# Side-chain replacements in a minibinder against p-hydroxyphenylacetate 3-hydroxylase reductase

The target is the reductase component of bacterial p-hydroxyphenylacetate 3-hydroxylase: MGYPALKEEGSAACLDPRAFRDALGRFTTGVTVVTTGARGHRSGVTVNSFSSLSLDPPLVLWSLARSSSSHAAFAEATHFAVHVLAEDQEALARQFARSGIDRFAGIAVAEGPGGLPVLPDAAARFECRTLCRHWGGDHVIFVGQVEAFSLAADRRPLIFHAGTMCRLAAPAAYSAGQ

The starting design is a 74-residue minibinder: MTPEEFLAELEVEDPEARDAVRQFILRAEEQGLEVTLSAVRLFYEIYRDNGPGPQDGLLISIALSLLAFENAAQ

Structure prediction before any mutation:
């Protein structure tokens, strides 16, 4: 190894799953709920695997475990919607991770084209046609071509970092008229 | 109840699931939350239903949030 190690090291040959997950958790993400289906057959799941991909054409991606109870629905889906959650939507993040409940209960679900479930009040939303699916080991990578999007620029996003859901720091201390 | 007693009671056999459950218990205790069998079962159900991910901390943090909410509602 011709360069200095950071403070902690790992090797894929003797993978320590906890150490690997800790290293991955250093990369901050938002939190999303991805939905698909139509009336009577809606599915939705909380993930933090969302990423931008391309501007031309406009593409995004996200991934889901093959063992997820939602996998079959997304594997068959022609469309999905990605909702970037706002900082006051931690309850939605919890609800779309719960097992054995109606994940859509109590939500004013709107319907996009083809009955695509759309959740209210997200910080941003991307309505996608499923373009392709790629092998990602124990996950599947879903690539979506964005057909419509919307943004609530005044809504601050829900943040995930180092195993914790949190909020952006208020900039007031820095910007308070120093 | 120790983490190993919870794992035995819930019959958690998969090594990655066992590690995730231990992390949930550890973090709940660090936050001063009461860890019950029902709380650990809830986490394990969330873990299994959503699938193991490279960032399992999201599922752990969701479960901790639910447990904290329930503890505050008592």
């Amino acid at each position: 190894m011709g360069y200095p190690a950071l403070k902690e090291e790992g090797s894929a040959a003797c993978l320590d799953p906890r150490a690997f997950r800790d290293a991955l958790g250093r990369f901050t993400t938002g939190v999303t709920v991805v939905t698909t289906g139509a009336r009577g057959h809606r599915s939705g799941v909380t993930v933090n695997s969302f990423s931008s991909l391309s501007l031309d054409p406009p593409l995004v991606l996200w991934s889901l475990a093959r063992s997820s109870s939602s996998h079959a629905a997304f594997a068959e889906a022609t469309h999905f919607a990605v909702h970037v959650l706002a900082e006051d939507q931690e309850a939605l993040a919890r609800q779309f991770a719960r097992s054995g409940i109606d994940r859509f209960a109590g939500i004013a679900v709107a319907e996009g084209p083809g009955g695509l479930p759309v959740l209210p009040d997200a910080a941003a939303r991307f309505e996608c046609r499923t373009l392709c699916r790629h092998w990602g080991g124990d996950h599947v990578i879903f690539v979506g071509q964005v057909e419509a999007f919307s943004l609530a620029a005044d809504r601050r996003p829900l943040i995930f970092h180092a195993g914790t859901m949190c909020r952006l720091a208020a900039p007031a201390a820095y910007s308070a008229g120093q | 109840m120790t983490p190993e007693e919870f794992l035995a009671e819930l019959e958690v056999e998969d090594p990655e699931a066992r590690d995730a459950v231990r992390q949930f218990i550890l973090r709940a205790e660090e936050q001063g939350l009461e860890v019950t069998l029902s709380a650990v079962r809830l986490f394990y159900e969330i873990y299994r239903d959503n699938g193991p991910g490279p960032q399992d901390g999201l599922l752990i943090s969701i479960a901790l949030s639910l447990l904290a909410f329930e503890n505050a509602a008592q």

The target site combines a nonpolar patch (Val31, Val47, Phe160 and Met165), a helix bearing Arg94 and Ala97, and loops carrying Ser69, Arg98 and Arg103. Another target helix contributes Arg18 and Arg21. The binder meets this surface with helices 2, 3 and 4 and the loop between the latter two.

The structures and binding outcomes here are predictions, with no experimental measurements behind them. Each design is compared with the baseline, meaning the best design up to that point.

## Q23E

What does an acid do in place of Gln23 on binder helix 2? Q23E is predicted to be neutral and is not kept. Glu23 still rests against target Arg18 and adds a salt bridge to target Arg21. However, binder Glu16 and Gly53 lose their bonds to Arg21, so the gain and losses may cancel.

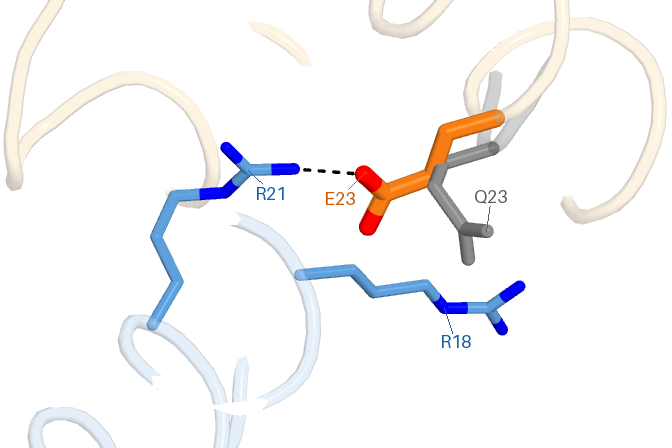
Q23E near target Arg18 and Arg21, with the old side chain gray, the new one orange and target residues blue. Each close-up shows one of several predicted models, with close polar atoms joined by dashes; the text counts only contacts that most of the models share.

## F69E

How does glutamate compare with Phe69 on binder helix 4? Predicted affinity rises with F69E, which joins the baseline. Phenylalanine has no consistent contact with the target, whereas glutamate forms a salt bridge with target Arg94. The charge appears to put an idle position to work.

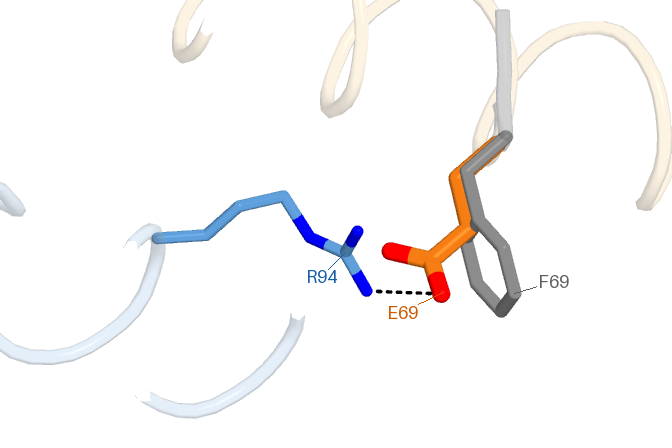
F69E beside target Arg94.

## D49F

What happens when Asp49 on binder helix 3 becomes aromatic? D49F is predicted to be strongly deleterious. The backbone hydrogen bonds to target Ser69 survive, and the ring lies against target Ser69, Arg98, Ser99 and Arg103. That packing seems a poor substitute for aspartate's side-chain hydrogen bond to Ser69 and salt bridge to Arg103. Binder Ser61 also loses its hydrogen bond to the backbone of target Met165.

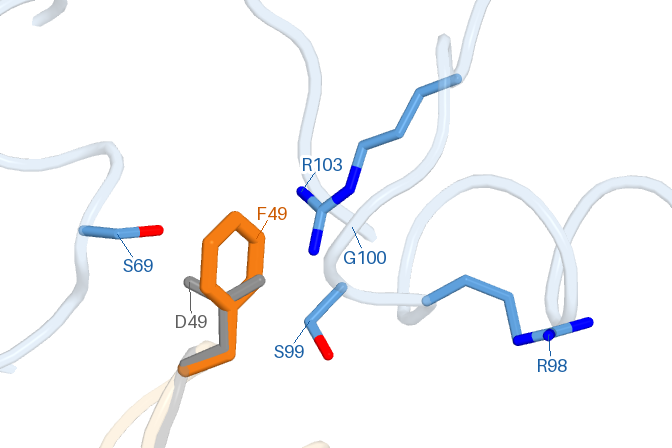
D49F among target Ser69, Arg98, Ser99, Gly100 and Arg103.

## E69D

Does the length of the acid matter at binder position 69? E69D is predicted to be neutral, so glutamate stays. Aspartate is one methylene shorter but still pairs with target Arg94, suggesting that charge matters more than reach here.

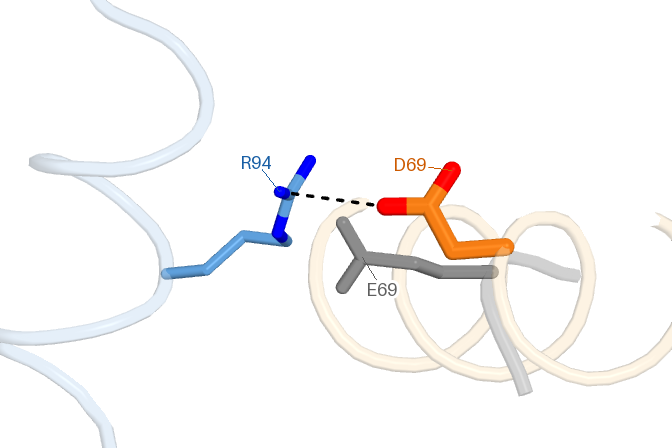
E69D beside target Arg94.

## L58V

How does valine fare in place of Leu58 on binder helix 4? Predicted affinity falls with L58V. Leucine nestles among target Val31, Val47, Asn48, Phe160 and Met165, while valine retains only Asn48 and Phe160. It is probably too short to fill this largely nonpolar patch. Binder Asn50, Ser65 and Leu66 lose contacts too.

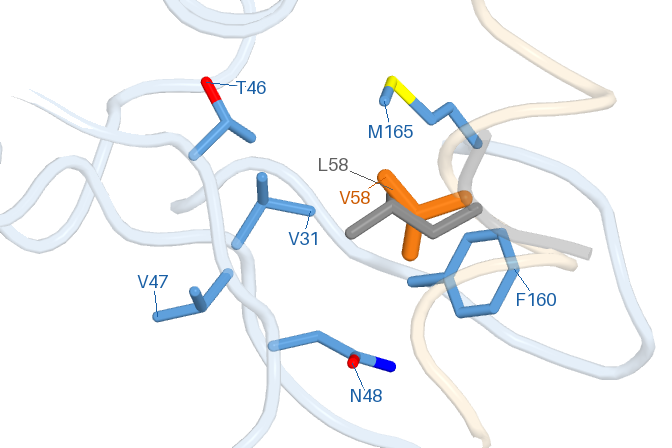
L58V with target Val31, Val47, Asn48, Phe160 and Met165.

## D56E

What comes of lengthening Asp56 on binder helix 4? D56E leaves predicted affinity about level and is not adopted. Either acid forms salt bridges with target Arg18 and Arg21. Elsewhere, binder Leu42 and Ile46 take over from Leu66 against target Arg98, with no apparent net benefit.

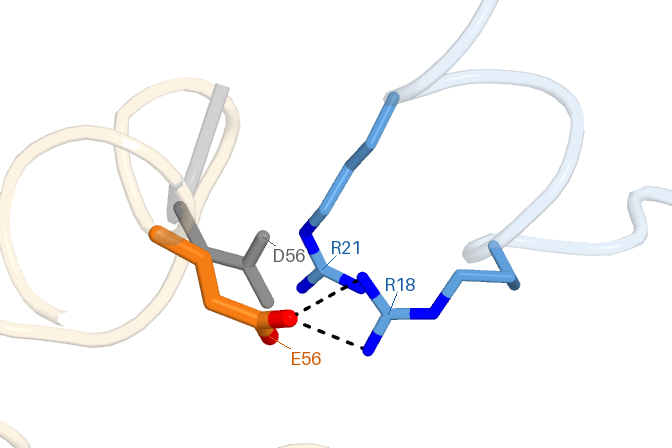
D56E near target Arg18 and Arg21.

## L58A

What does alanine do at binder position 58? L58A is predicted to be strongly deleterious, and no reliable bound arrangement emerges. A lone methyl group presumably cannot cover the patch that leucine spans, consistent with the smaller penalty for valine.

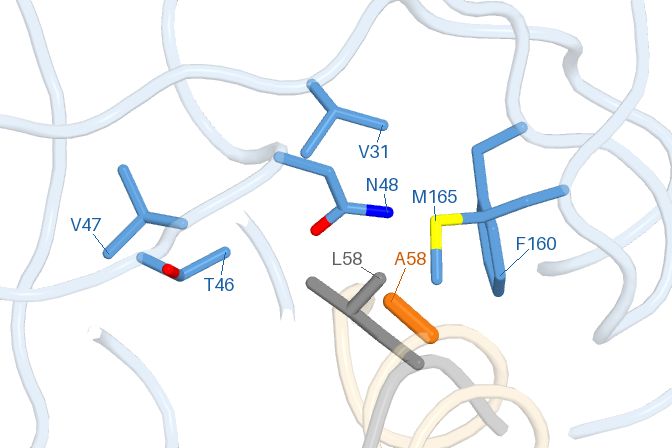
L58A with target Val31, Val47, Asn48, Phe160 and Met165.

## D49Y

How does tyrosine compare with binder Asp49? D49Y is predicted to be deleterious. Like phenylalanine, it keeps the backbone bonds to target Ser69 and leans on the surrounding loops. The penalty is milder, but its hydroxyl restores neither the side-chain bond to Ser69 nor the charge pairing with target Arg103.

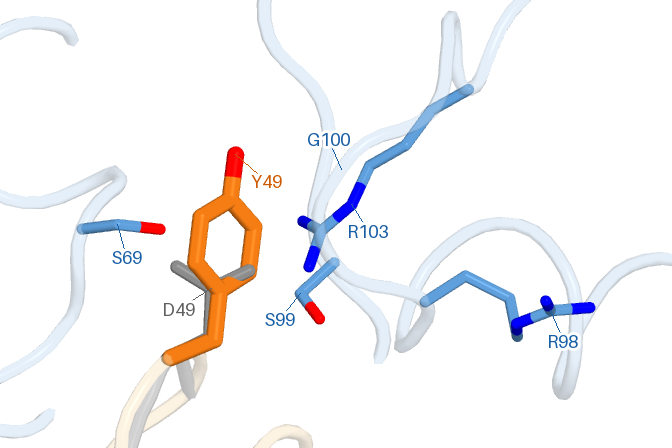
D49Y among target Ser69, Arg98, Ser99, Gly100 and Arg103.

## E69Y

And tyrosine in place of binder Glu69? Predicted affinity falls sharply with E69Y. The salt bridge to target Arg94 disappears, and the ring finds no lasting partner. Both acids tried here outperform both aromatics, which points to negative charge as the useful feature.

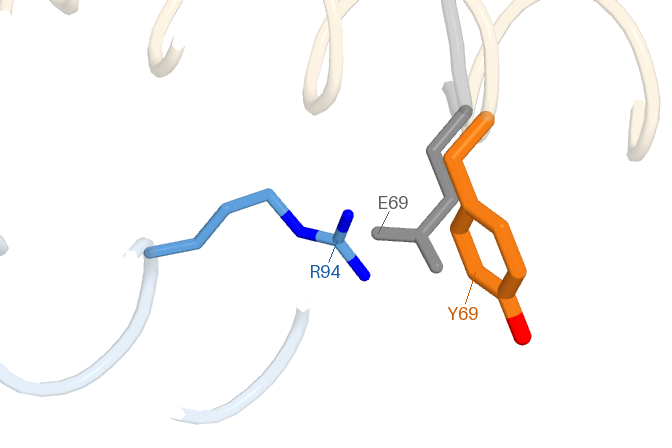
E69Y beside target Arg94.

## G53T

What follows when Gly53, in the binder loop between helices 3 and 4, gains a side chain? G53T is predicted to be deleterious. Glycine only grazes target Arg21 and His139, while the threonine backbone hydrogen-bonds to Arg21. Yet binder Asn50 and Ser61 lose hydrogen bonds to target Arg103 and Met165, respectively. Glycine's flexibility may help seat the flanking helices.

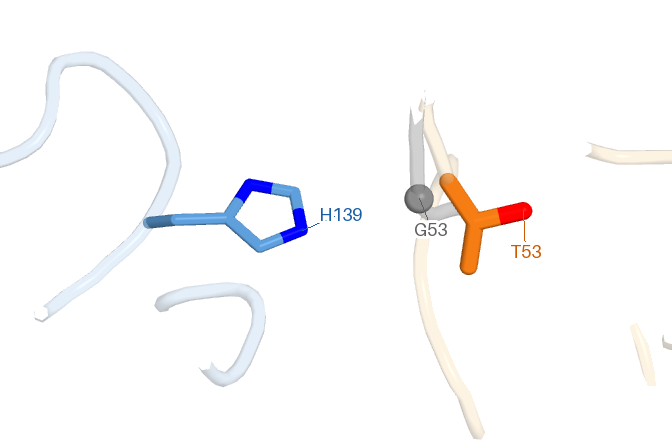
G53T near target His139.

## Q55V

How does valine fare in place of Gln55 in the same binder loop? Predicted affinity falls steeply with Q55V, and the binder can no longer be placed with confidence. In the baseline, glutamine rests against target Leu24, a contact that hardly explains so large an effect. Its length or polarity may matter, or branched valine may strain the loop.

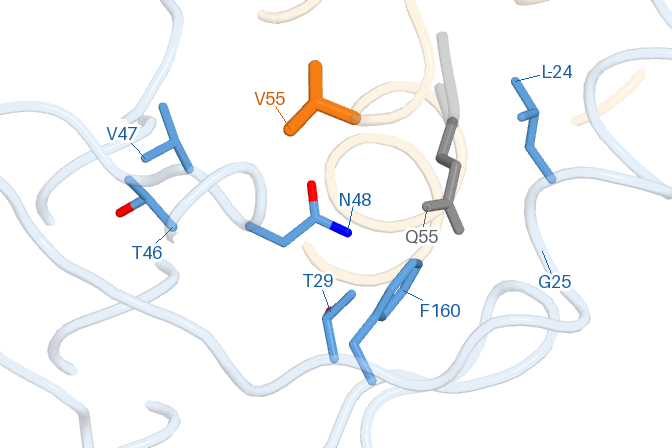
Q55V laid onto the earlier design's pose, near target Leu24, Thr46, Val47, Asn48 and Phe160.

## L66I

Does the branching of Leu66 on binder helix 4 matter? L66I is predicted to be beneficial and joins F69E in the baseline. Both isomers lie against target Arg94 and Arg98. Binder Glu69 gains packing against Arg94, while binder Leu58 loses touch with target Val31. A subtly better fit is plausible, though the contacts do not settle the reason.

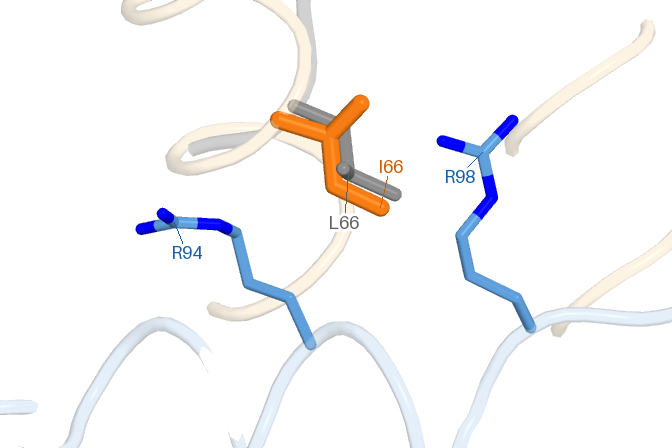
L66I beside target Arg94 and Arg98.

## R27P + I66V

What happens with proline in binder helix 2 and valine in helix 4? R27P + I66V is predicted to be strongly deleterious, leaving no dependable model of the complex. In the baseline, binder Arg27 hydrogen-bonds to the backbone of target Gly163, and Ile66 meets target Arg94 and Arg98. Proline could disrupt the helix and valine could loosen the packing, but their effects cannot be separated.

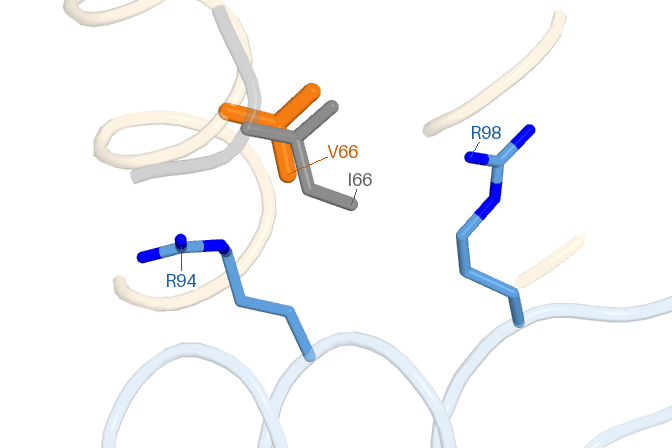
I66V beside target Arg94 and Arg98.

## Q23E on the updated baseline

How does glutamate at binder position 23 behave with F69E + L66I present? Q23E is again predicted to be neutral and is set aside. Both side chains rest on target Arg18. Binder Gln55 gains contacts with target Val47 and Asn48, perhaps offset by binder Asp19 and Asp56 losing their salt bridges to Arg18.

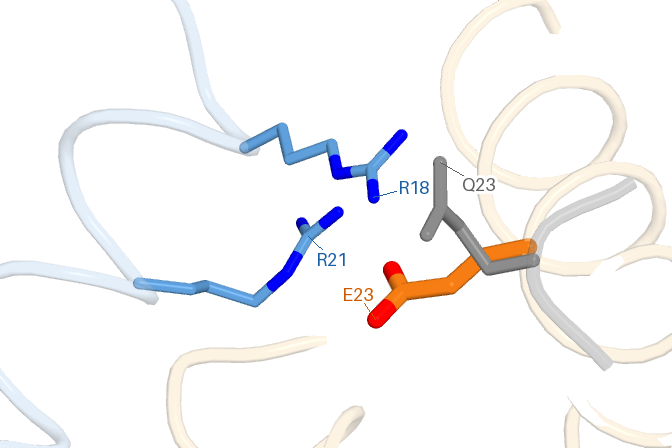
Q23E near target Arg18 and Arg21.

## Q23E + L42E

What if that replacement comes with an acid on binder helix 3? Predicted affinity rises with Q23E + L42E, and both enter the baseline. Binder Leu42 only brushes target Arg98, whereas Glu42 forms a salt bridge with it. Binder position 23 trades packing on target Arg18 for a salt bridge to target Arg21, and binder Asp19 and Asp56 again lose theirs to Arg18. Since Q23E alone is neutral on the same baseline, L42E probably supplies the gain, though it may depend on its partner.

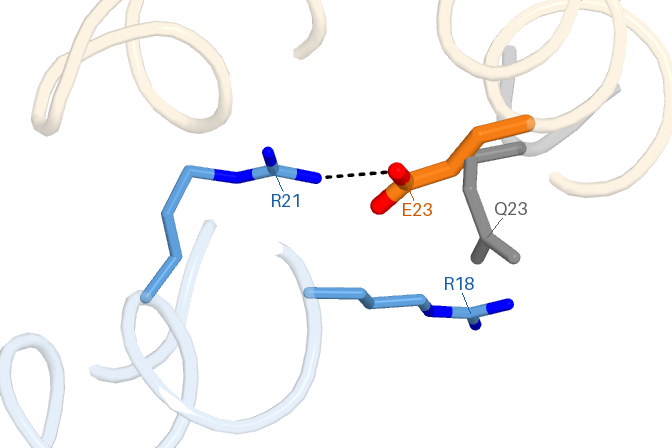
Q23E, from the paired replacement, near target Arg18 and Arg21.

## I46V + I62Y

What comes of shrinking Ile46 on binder helix 3 while enlarging Ile62 on helix 4? Predicted affinity falls sharply with I46V + I62Y, and the binding geometry becomes uncertain. In the baseline both isoleucines touch target Ala97, and Ile62 also meets target Thr46, Arg94 and Met165. Tyrosine might crowd that space and valine might leave a gap, but neither is tested alone.

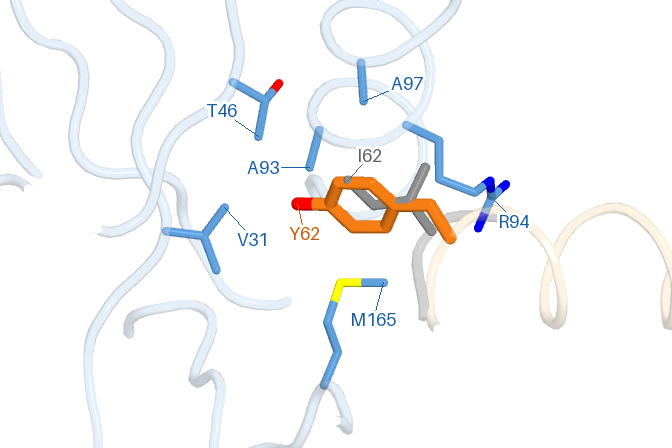
I62Y among target Val31, Thr46, Ala93, Arg94, Ala97 and Met165.

## L58H

How does histidine compare with binder Leu58? L58H is predicted to be strongly deleterious. Histidine keeps target Asn48 and Phe160 but loses target Val31, Val47 and Met165. Its flat, polar ring is probably a poor match for those nonpolar side chains.

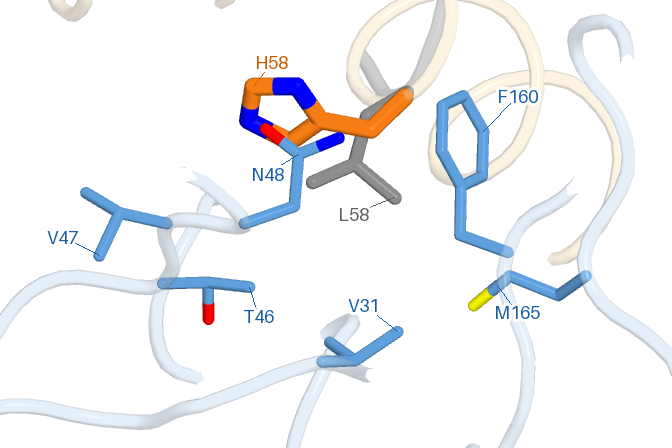
L58H with target Val31, Val47, Asn48, Phe160 and Met165.

## D56E on the updated baseline

What does the longer acid do at binder position 56 now? D56E is predicted to be neutral, so aspartate stays. Both residues lie against target Arg21, and glutamate adds a salt bridge to it. An extra charge pair in a model does not always raise predicted affinity.

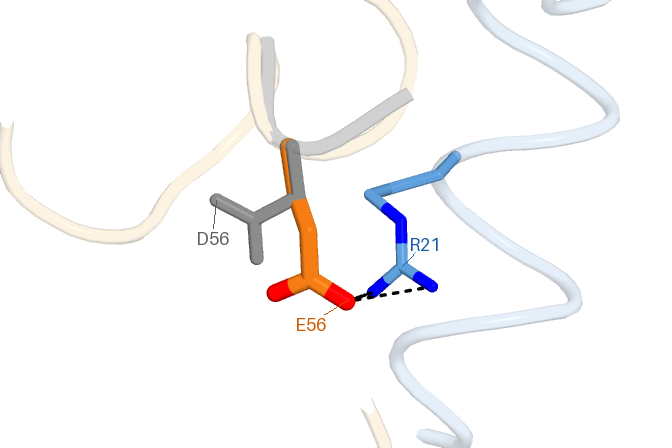
D56E beside target Arg21.

## Q23E + L42E + L66I + F69E

The best design overall carries these four replacements. Its interface is confidently modelled, and its predicted affinity is far above that of the start.

Its sequence is: MTPEEFLAELEVEDPEARDAVREFILRAEEQGLEVTLSAVREFYEIYRDNGPGPQDGLLISIALSILAEENAAQ

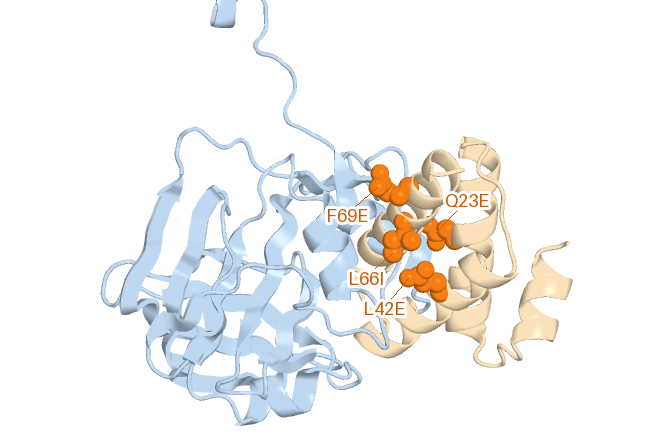
The whole final complex, with the target pale blue, the binder pale orange and the side chains of Q23E + L42E + L66I + F69E as orange spheres.

## What this target wants from a binder

The predictions favor well-fitted aliphatic side chains on binder helix 4. Leucine at 58 covers the target's nonpolar patch, isoleucine at 62 sits beside it, and isoleucine outperforms leucine at 66.

Around that center, they favor acids facing target arginines: binder Asp49 at Arg103, either acid at binder position 69 at Arg94, and probably binder Glu42 at Arg98. There is more latitude near target Arg18 and Arg21, where binder position 23 accepts glutamine or glutamate and position 56 accepts either acid.

They also favor keeping Gly53 and Gln55 in the binder loop over threonine and valine, respectively. The binder changes they argue against include smaller or polar residues at 58, aromatics at 49 or 69, and the combinations R27P + I66V and I46V + I62Y.